# A nanobody against a Calidithermus adhesin domain

A glutamate on one of the target's strands meets both charged and hydrophobic side chains from the starting binder. The target is an adhesin domain-containing protein from Calidithermus, and the binder is a nanobody (VHH).

Target sequence: MSDRNLEVRLDPNLREPSLVGEAELRAKGTDYYLEARYKGPKGWRGGEWHLHERPVIVTLPGGMGLQVELTAGTLVASDLPYLRAEVKAGNLLAHNLGGIDAEVKAGNLEAELRLTGGQHRVQVKAGNATLRLLPGSDYEITGDVVMGHLESSGKHRMDKTRGMPGKRESFHLLEGQGKAKLELQVKMGSLNLLT

Starting nanobody: QVQLVESGGGLVQAGGSLRLSCAASGRTVDTYIMGWFRQAPGKEREFVAAISWDSGSTYYADSVKGRFTISRDNAKNTVYLQMNSLKPEDTAVYYCAARIGFMPNTNVSLFIYWGQGTQVTVSS

Predicted complex (target, then binder):
């Protein structure tokens, strides 16, 4: 079983990235690329004991984005201008992101976003997504839940359409001038929007 | 990095009480959910109680509702678990844990910061 909890955050006082733990971090252009790989314990060191291991911690200087690939575990990302991530089995928890391009294949995504421009994408294949759009965001969101349920709270009205009874729900939201474009999809599960 | 240190475990007779403390240090964010899990020998780690740091909202496993109370002291960055009416079934290692988030989901995989645990033993 492959697992690795990752925490990624910004420290504007840093001049170089800081990495604690076993992962590969490479710089390319204006982004860092982080891959946390299951290095294969000697034997069967999966399962419950990994719940006590400290996460791999990556602290980035300001001004750069991050691309992460995580095979299993929970990715925590805070205060980044942009995150590109794939989590195959596990969770993505994000706090105060300026942008996102993420997929969770099996598991849950919870993201707090401040969107002011650009293109963004969130996909959860099997599981649940909850997004909170922070004040000051300016966005146009299009999305759907292919098999499952969509819930929304806040001041916005949604246009919903249904394919199969109680299955597919599509929607569109506009806040402000729609400067940021966000595409959302949950294939099997639930999507919750908090505005 | 966040460090969690538990204290207050021990041996107590059934019907008695204990209060666990979990002190947090290091960098934290405003939207933590902190809580307690426990693990008895041969069993999986199970949720006990949690509290949202900013709102103060509390969540309990059904098996401890009415007997355990979670609380916080923001000035000390400390969470407490008051355990009353203890039963032998409450015997376990109790772990303090924390997650970032704004939803009350207490699934163990969401908690990535853990203490080392403190033993609670309830004798009959």
């Amino acid at each position: 079983m492959s697992d690795r909890n990752l925490e990624v955050r910004l420290d504007p006082n840093l001049r170089e990235p800081s990495l604690v733990g076993e992962a590969e971090l490479r710089a390319k252009g204006t982004d860092y690329y982080l891959e946390a790989r299951y290095k294969g314990p000697k034997g069967w060191r999966g399962g419950e004991w990994h719940l006590h291991e400290r996460p791999v911690i990556v602290t980035l200087p300001g001004g750069m984005g991050l691309q992460v690939e995580l095979t299993a575990g929970t990715l925590v990302a805070s205060d980044l201008p942009y995150l590109r991530a794939e989590v195959k089995a596990g969770n993505l928890l994000a706090h105060n992101l300026g942008g996102i391009d993420a997929e969770v294949k099996a598991g849950n995504l919870e993201a707090e976003l401040r969107l002011t421009g650009g293109q963004h994408r969130v996909q959860v294949k099997a599981g649940n997504a909850t997004l909170r759009l922070l004040p000051g965001s300016d966005y146009e969101i299009t999305g759907d839940v292919v098999m499952g349920h969509l819930e929304s709270s806040g001041k916005h009205r949604m246009d919903k359409t249904r394919g199969m009874p109680g299955k597919r729900e599509s929607f569109h939201l506009l806040e402000g001038q729609g400067k940021a474009k966000l595409e959302l999809q949950v294939k099997m599960g639930s999507l919750n929007l908090l505005t | 990095q966040v460090q969690l240190v538990e204290s207050g475990g021990g041996l107590v007779q059934a019907g008695g009480s204990l209060r666990l403390s979990c002190a947090a240090s290091g960098r934290t964010v405003d939207t933590y959910i902190m809580g307690w899990f426990r693990q008895a020998p041969g069993k999986e780690r199970e949720f006990v109680a949690a509290i949202s740091w900013d709102s103060g909202s509390t969540y309990y496993a059904d098996s401890v509702k009415g007997r355990f109370t979670i609380s916080r002291d923001n000035a000390k960055n400390t969470v407490y678990l008051q355990m009353n009416s203890l039963k032998p079934e409450d015997t376990a290692v109790y772990y303090c844990a924390a997650r970032i988030g704004f939803m009350p989901n207490t699934n163990v995989s969401l908690f990535i910061y853990w203490g080392q645990g403190t033993q609670v033993t309830v004798s009959s």

Every structure and outcome here is computed, and none is measured. Numbering runs sequentially along each chain, without an antibody scheme. All swaps are in the binder, and each candidate is built from and compared with the reference, the best design so far.

## CDR3 on the strand face

The first candidate carries Ile100→Phe, where the isoleucine rests against target Val76. With this swap, binding would probably be compromised. No reliable pose emerges, perhaps because a rigid ring fits poorly against these strands. Ile100 stays.

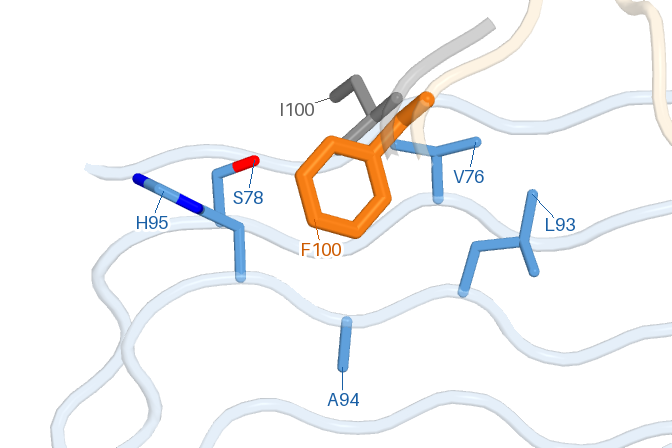
Ile100→Phe near target Val76, Leu93 and His95, with the old side chain gray, the new one orange and target residues blue. The close-ups each come from a single predicted structure, whose polar contacts are dashed; the text counts only contacts that most of the models share.

Gly101→Ser adds a side chain where the glycine only grazes target Glu110. It is expected to lower affinity sharply, and is dropped. The binder has no dependable placement, so the loop may need glycine's small size or backbone freedom.

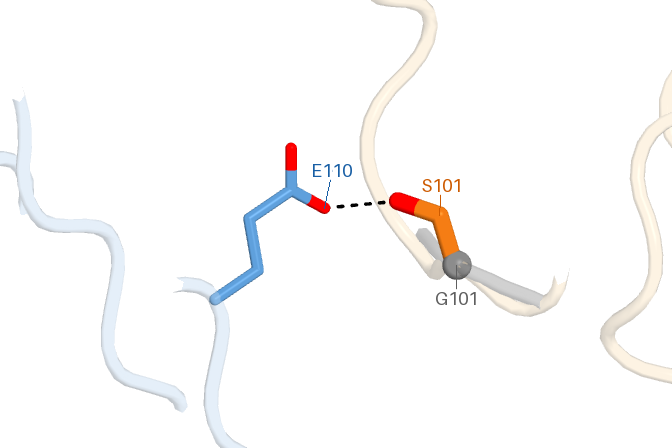
Gly101→Ser beside target Glu110.

## Around the target's N-terminal strand

Arg27→Val replaces a CDR1 arginine lying against target Arg9, positive charge beside positive charge. Checked in silico, it looks like a large downgrade. The complex cannot be placed with confidence, and Arg27 stays. Its long side chain may contribute more than the repulsion costs.

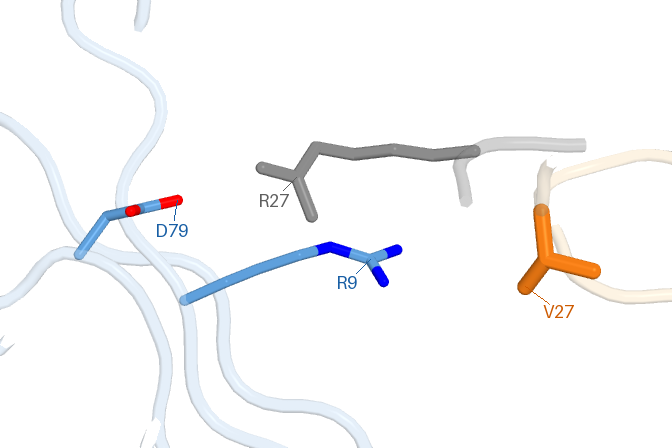
Arg27→Val, laid onto the earlier design's pose, near target Arg9 and Asp79.

Ile112→Asn alters a CDR3 residue nestled among target Asn5, Pro55, Thr74 and Val76. Binding would probably suffer badly, so the swap is discarded. No trustworthy pose results. Burying an amide in this partly hydrophobic patch plausibly costs hydrogen bonds to water.

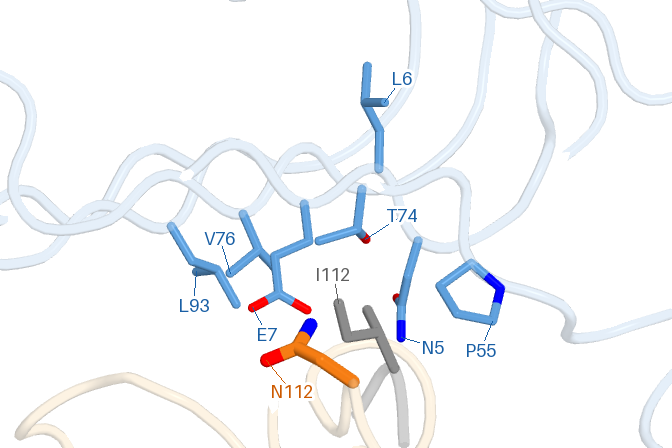
Ile112→Asn among target Asn5, Pro55, Thr74 and Val76.

Tyr113→Lys replaces a CDR3 tyrosine that hydrogen-bonds to target Glu7 and leans on both Glu7 and Pro55. Affinity is expected to fall steeply, and Tyr113 stays. The pose is uncertain. A charge complementary to the glutamate apparently cannot stand in for the ring and its hydroxyl.

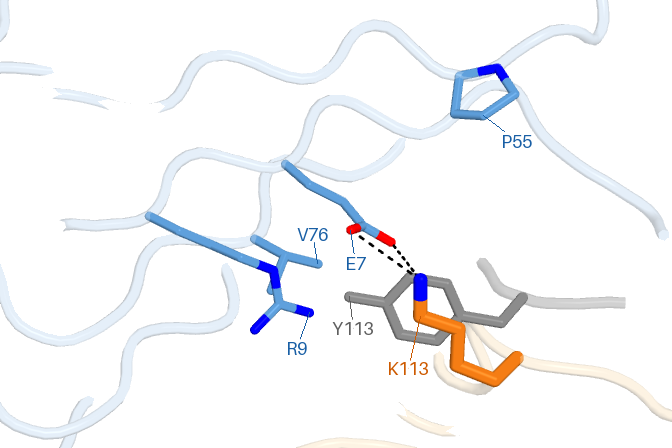
Tyr113→Lys near target Glu7, Arg9 and Pro55.

The next candidate combines Thr31→His in CDR1 with Ile112→Val. The threonine touches and hydrogen-bonds to target His95, while the isoleucine occupies the patch around target Pro55. In silico, the pair looks like an upgrade, and it becomes the reference.

His31 lies against target His95 without the hydrogen bond, Val112 keeps the isoleucine's partners, and binder Ile100 gains contact with target Leu93 and Ala94. A smaller hydrophobic residue may let CDR3 settle closer, but neither swap can be credited alone.

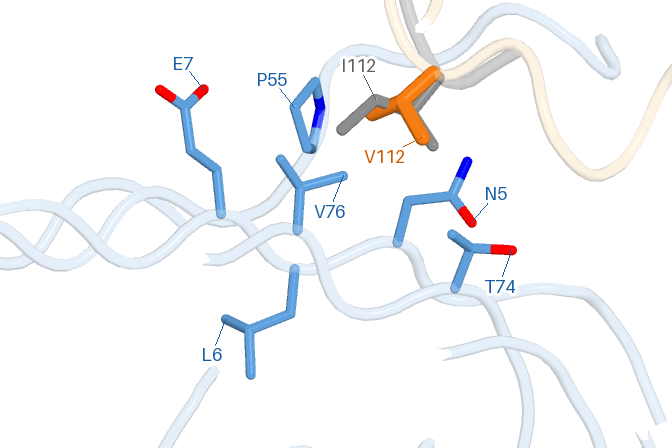
Ile112→Val among target Asn5, Pro55, Thr74 and Val76.

## The charged patches

Phe102→Lys changes a CDR3 ring spread across target Glu110, Ala111, Glu112, Thr130, Arg132 and Leu194. Binding would probably be severely compromised, so Phe102 stays. No convincing pose is found. Despite its glutamates, this surface may need a flat hydrophobic cover, and target Arg132 could repel lysine.

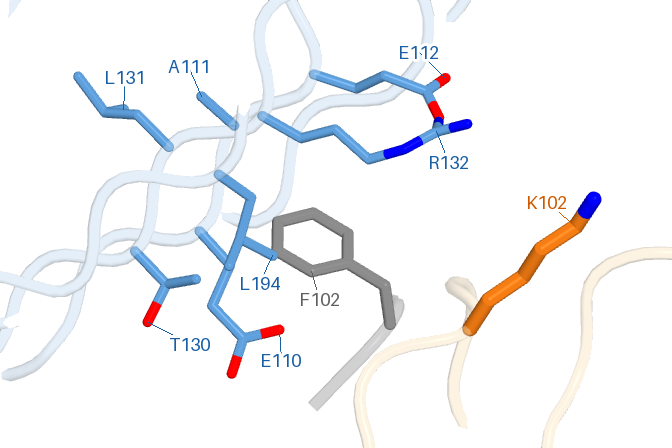
Phe102→Lys near target Glu110, Thr130, Arg132 and Leu194.

Arg27→His comes together with Tyr113→Leu. In this reference, the arginine sits near target Arg9 and forms a salt bridge with target Asp79, while the tyrosine holds target Glu7 and Pro55. The pair is expected to lower affinity greatly and is dropped. The pose is unresolved, and losing either the bridge or the tyrosine's hydrogen bond could contribute.

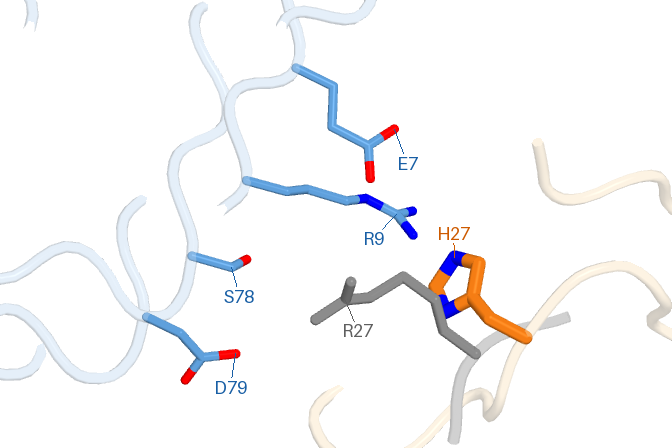
Arg27→His near target Arg9 and Asp79.

Arg99→Met replaces the CDR3 residue that forms a salt bridge with target Glu110. Computationally, it looks like a major downgrade, and Arg99 stays. No reliable placement remains. Methionine is long but neutral, which suggests that the charge matters.

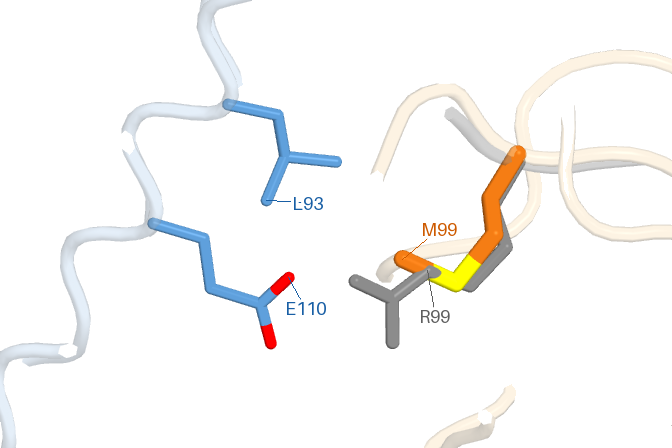
Arg99→Met near target Leu93 and Glu110.

Asp54→Glu lengthens a CDR2 residue that has no consistent target contact. Binding would probably improve, and this candidate becomes the reference. Glu54 forms a salt bridge with target Arg132, and binder Met103 gains a backbone hydrogen bond to target Glu110. The extra methylene likely brings the carboxylate within reach.

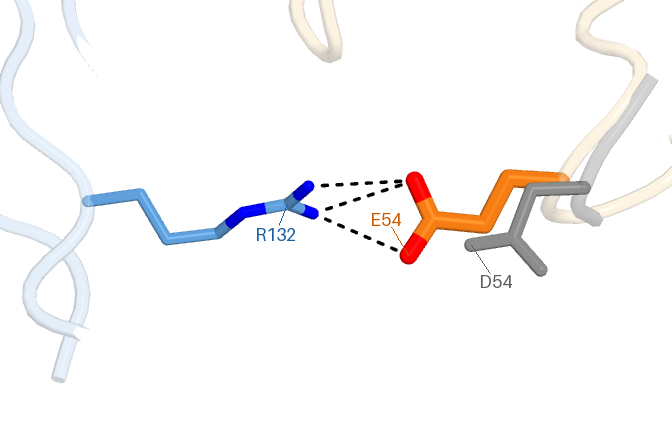
Asp54→Glu beside target Arg132.

Phe102→Trp is paired with Phe111→Arg. Phe102 covers the surface around target Thr130 and Leu194, whereas Phe111 only brushes target Asn5. Affinity is expected to drop substantially, so both phenylalanines stay. The model gives no dependable pose. Tryptophan may be too bulky or arginine may disturb CDR3, and this candidate cannot separate the two.

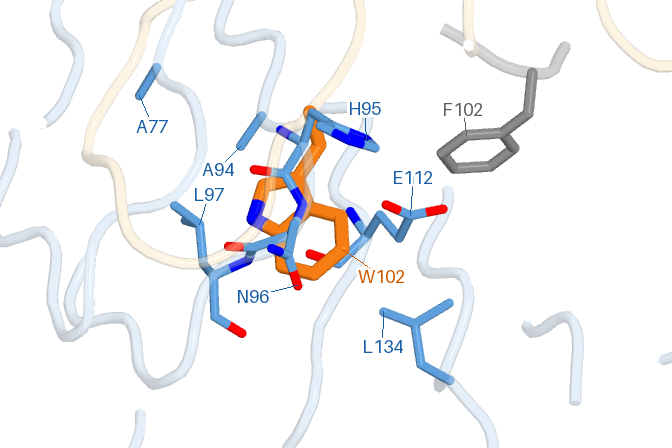
Phe102→Trp, laid onto the earlier design's pose, near target Ala94, His95 and Glu112.

Glu54→Arg and Tyr113→Phe alter the salt bridge partner of target Arg132 and the hydrogen bond partner of target Glu7. Checked in silico, they look like a large downgrade, and neither is kept.

Arg54 now faces a like charge in target Arg132, Phe113 touches target Glu7 without a hydrogen bond, and binder Met103 loses its backbone bond to target Glu110. Both repulsion and the missing hydroxyl are plausible causes.

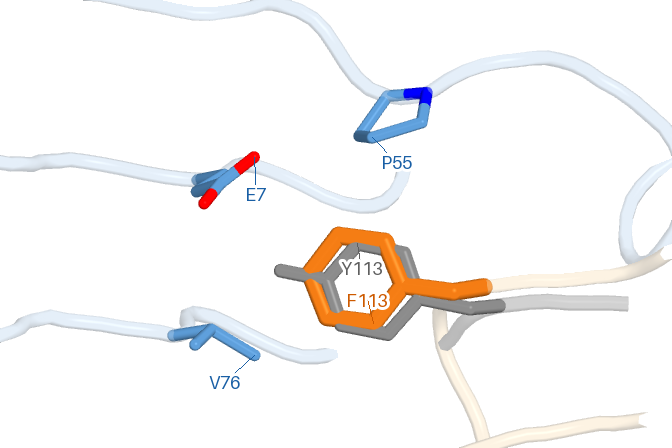
Tyr113→Phe near target Glu7, Pro55 and Val76.

Arg27→Glu reverses the charge next to target Arg9. Binding would probably weaken, so Arg27 stays. Glu27 forms a salt bridge with target Arg9 but also approaches the negative target Glu7, and binder framework Arg45 loses its hydrogen bond to target His52. The swap seems to trade one repulsion for another.

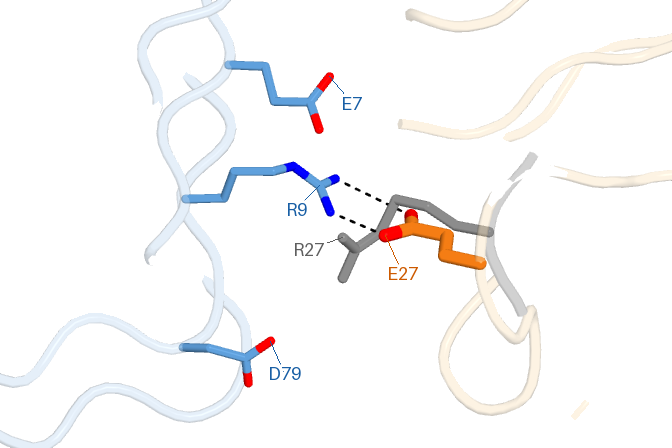
Arg27→Glu near target Glu7, Arg9 and Asp79.

## CDR3 packing and the framework edge

Leu110→Trp enlarges a CDR3 side chain resting on target Asn91 and Leu93. It is expected to lower affinity and is dropped. Trp110 keeps those partners and reaches target Asn108 and Glu110, but binder Arg45 loses its bond to target His52. The bulk may shift the binder enough to offset the wider contact.

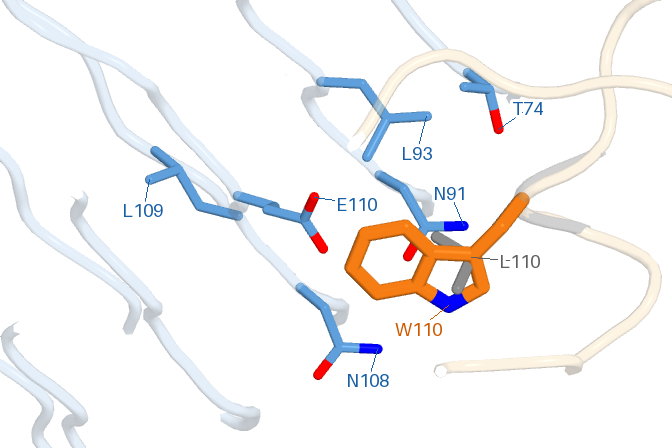
Leu110→Trp near target Asn91, Leu93, Asn108 and Glu110.

Tyr113→His shrinks the ring that hydrogen-bonds to target Glu7 and lies on target Pro55. In silico, it looks like a downgrade, and Tyr113 stays. His113 keeps the hydrogen bond, but neither it nor binder Val112 now rests on the proline. Tyrosine's packing seems to matter alongside its polar contact.

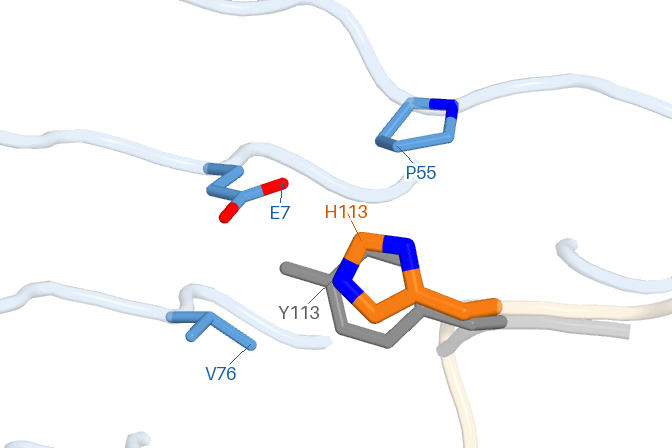
Tyr113→His near target Glu7, Pro55 and Val76.

Ile100→Leu moves the branch point of a side chain touching target Val76, Leu93 and Ala94. Binding would probably improve, making this the reference. Leu100 keeps those contacts and adds target His95. Its shape likely suits these strands well enough to outweigh some losses: binder Arg45 and Tyr95 release target His52, and binder Phe102 leaves target Glu112.

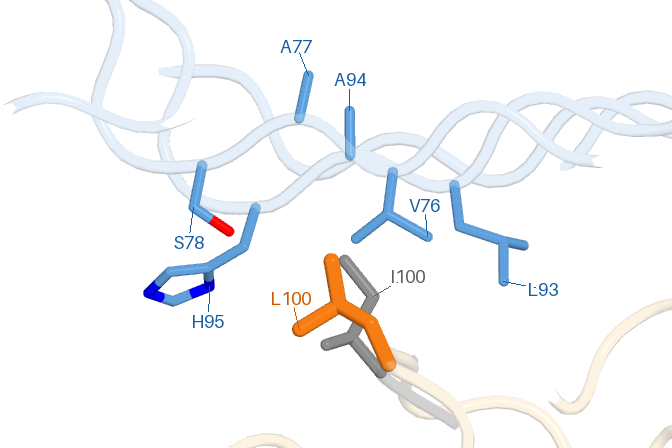
Ile100→Leu among target Val76, Leu93, Ala94 and His95.

Phe111→Tyr adds a hydroxyl to a ring that now has no lasting target contact. It is expected to lower affinity sharply, and Phe111 stays. Tyr111 has no lasting contact either, while binder Arg45 and Tyr95 regain target His52. The contacts do not explain this result.

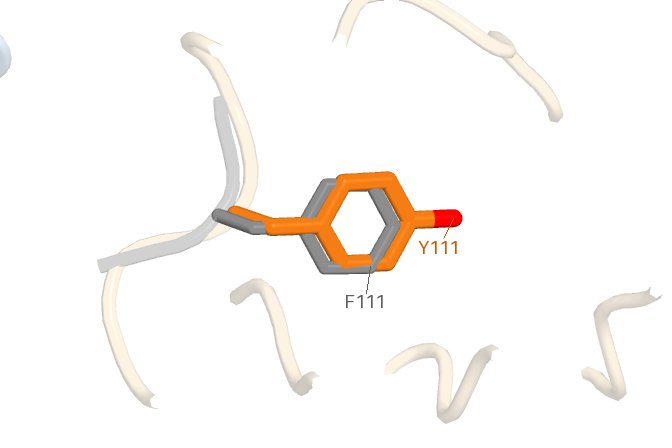
Phe111→Tyr, with no target residue close enough to be drawn.

## The whole interface

The best design carries Thr31→His, Asp54→Glu, Ile100→Leu and Ile112→Val. It is predicted to be far better than the start, with moderate confidence in its modelled interface.

Final nanobody: QVQLVESGGGLVQAGGSLRLSCAASGRTVDHYIMGWFRQAPGKEREFVAAISWESGSTYYADSVKGRFTISRDNAKNTVYLQMNSLKPEDTAVYYCAARLGFMPNTNVSLFVYWGQGTQVTVSS

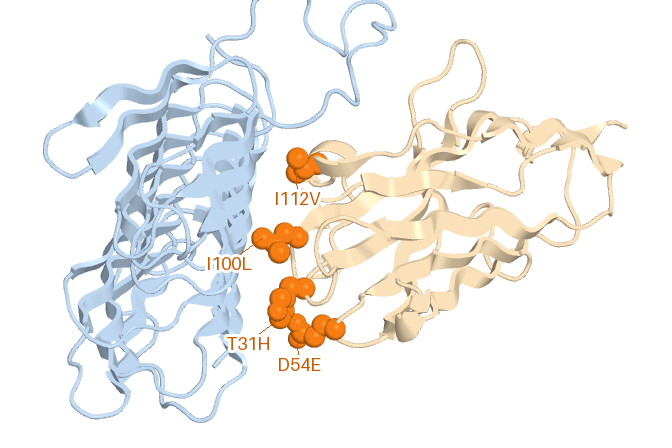
The final complex, with the target pale blue, the binder pale orange and side chains that differ from the start as orange spheres.

The predictions favor an interface carried by closely fitted hydrophobic residues in CDR3. These are leucine at 100 over target Val76 and Leu93, phenylalanine at 102 across target Thr130 and Leu194, leucine at 110, and a compact aliphatic residue at 112. Valine there is supported only together with binder His31, which lies against target His95 and hydrogen-bonds to it in the final model.

Around this core, they favor binder Arg99 paired with target Glu110, binder Glu54 reaching target Arg132, and binder Tyr113 spanning target Glu7 and Pro55. They also favor keeping binder Arg27, Gly101 and Phe111, although their contacts look awkward or minor. They argue against large rings at binder positions 100 and 110, lysine at 102, asparagine at 112, and swaps that give up either salt bridge or the tyrosine at 113.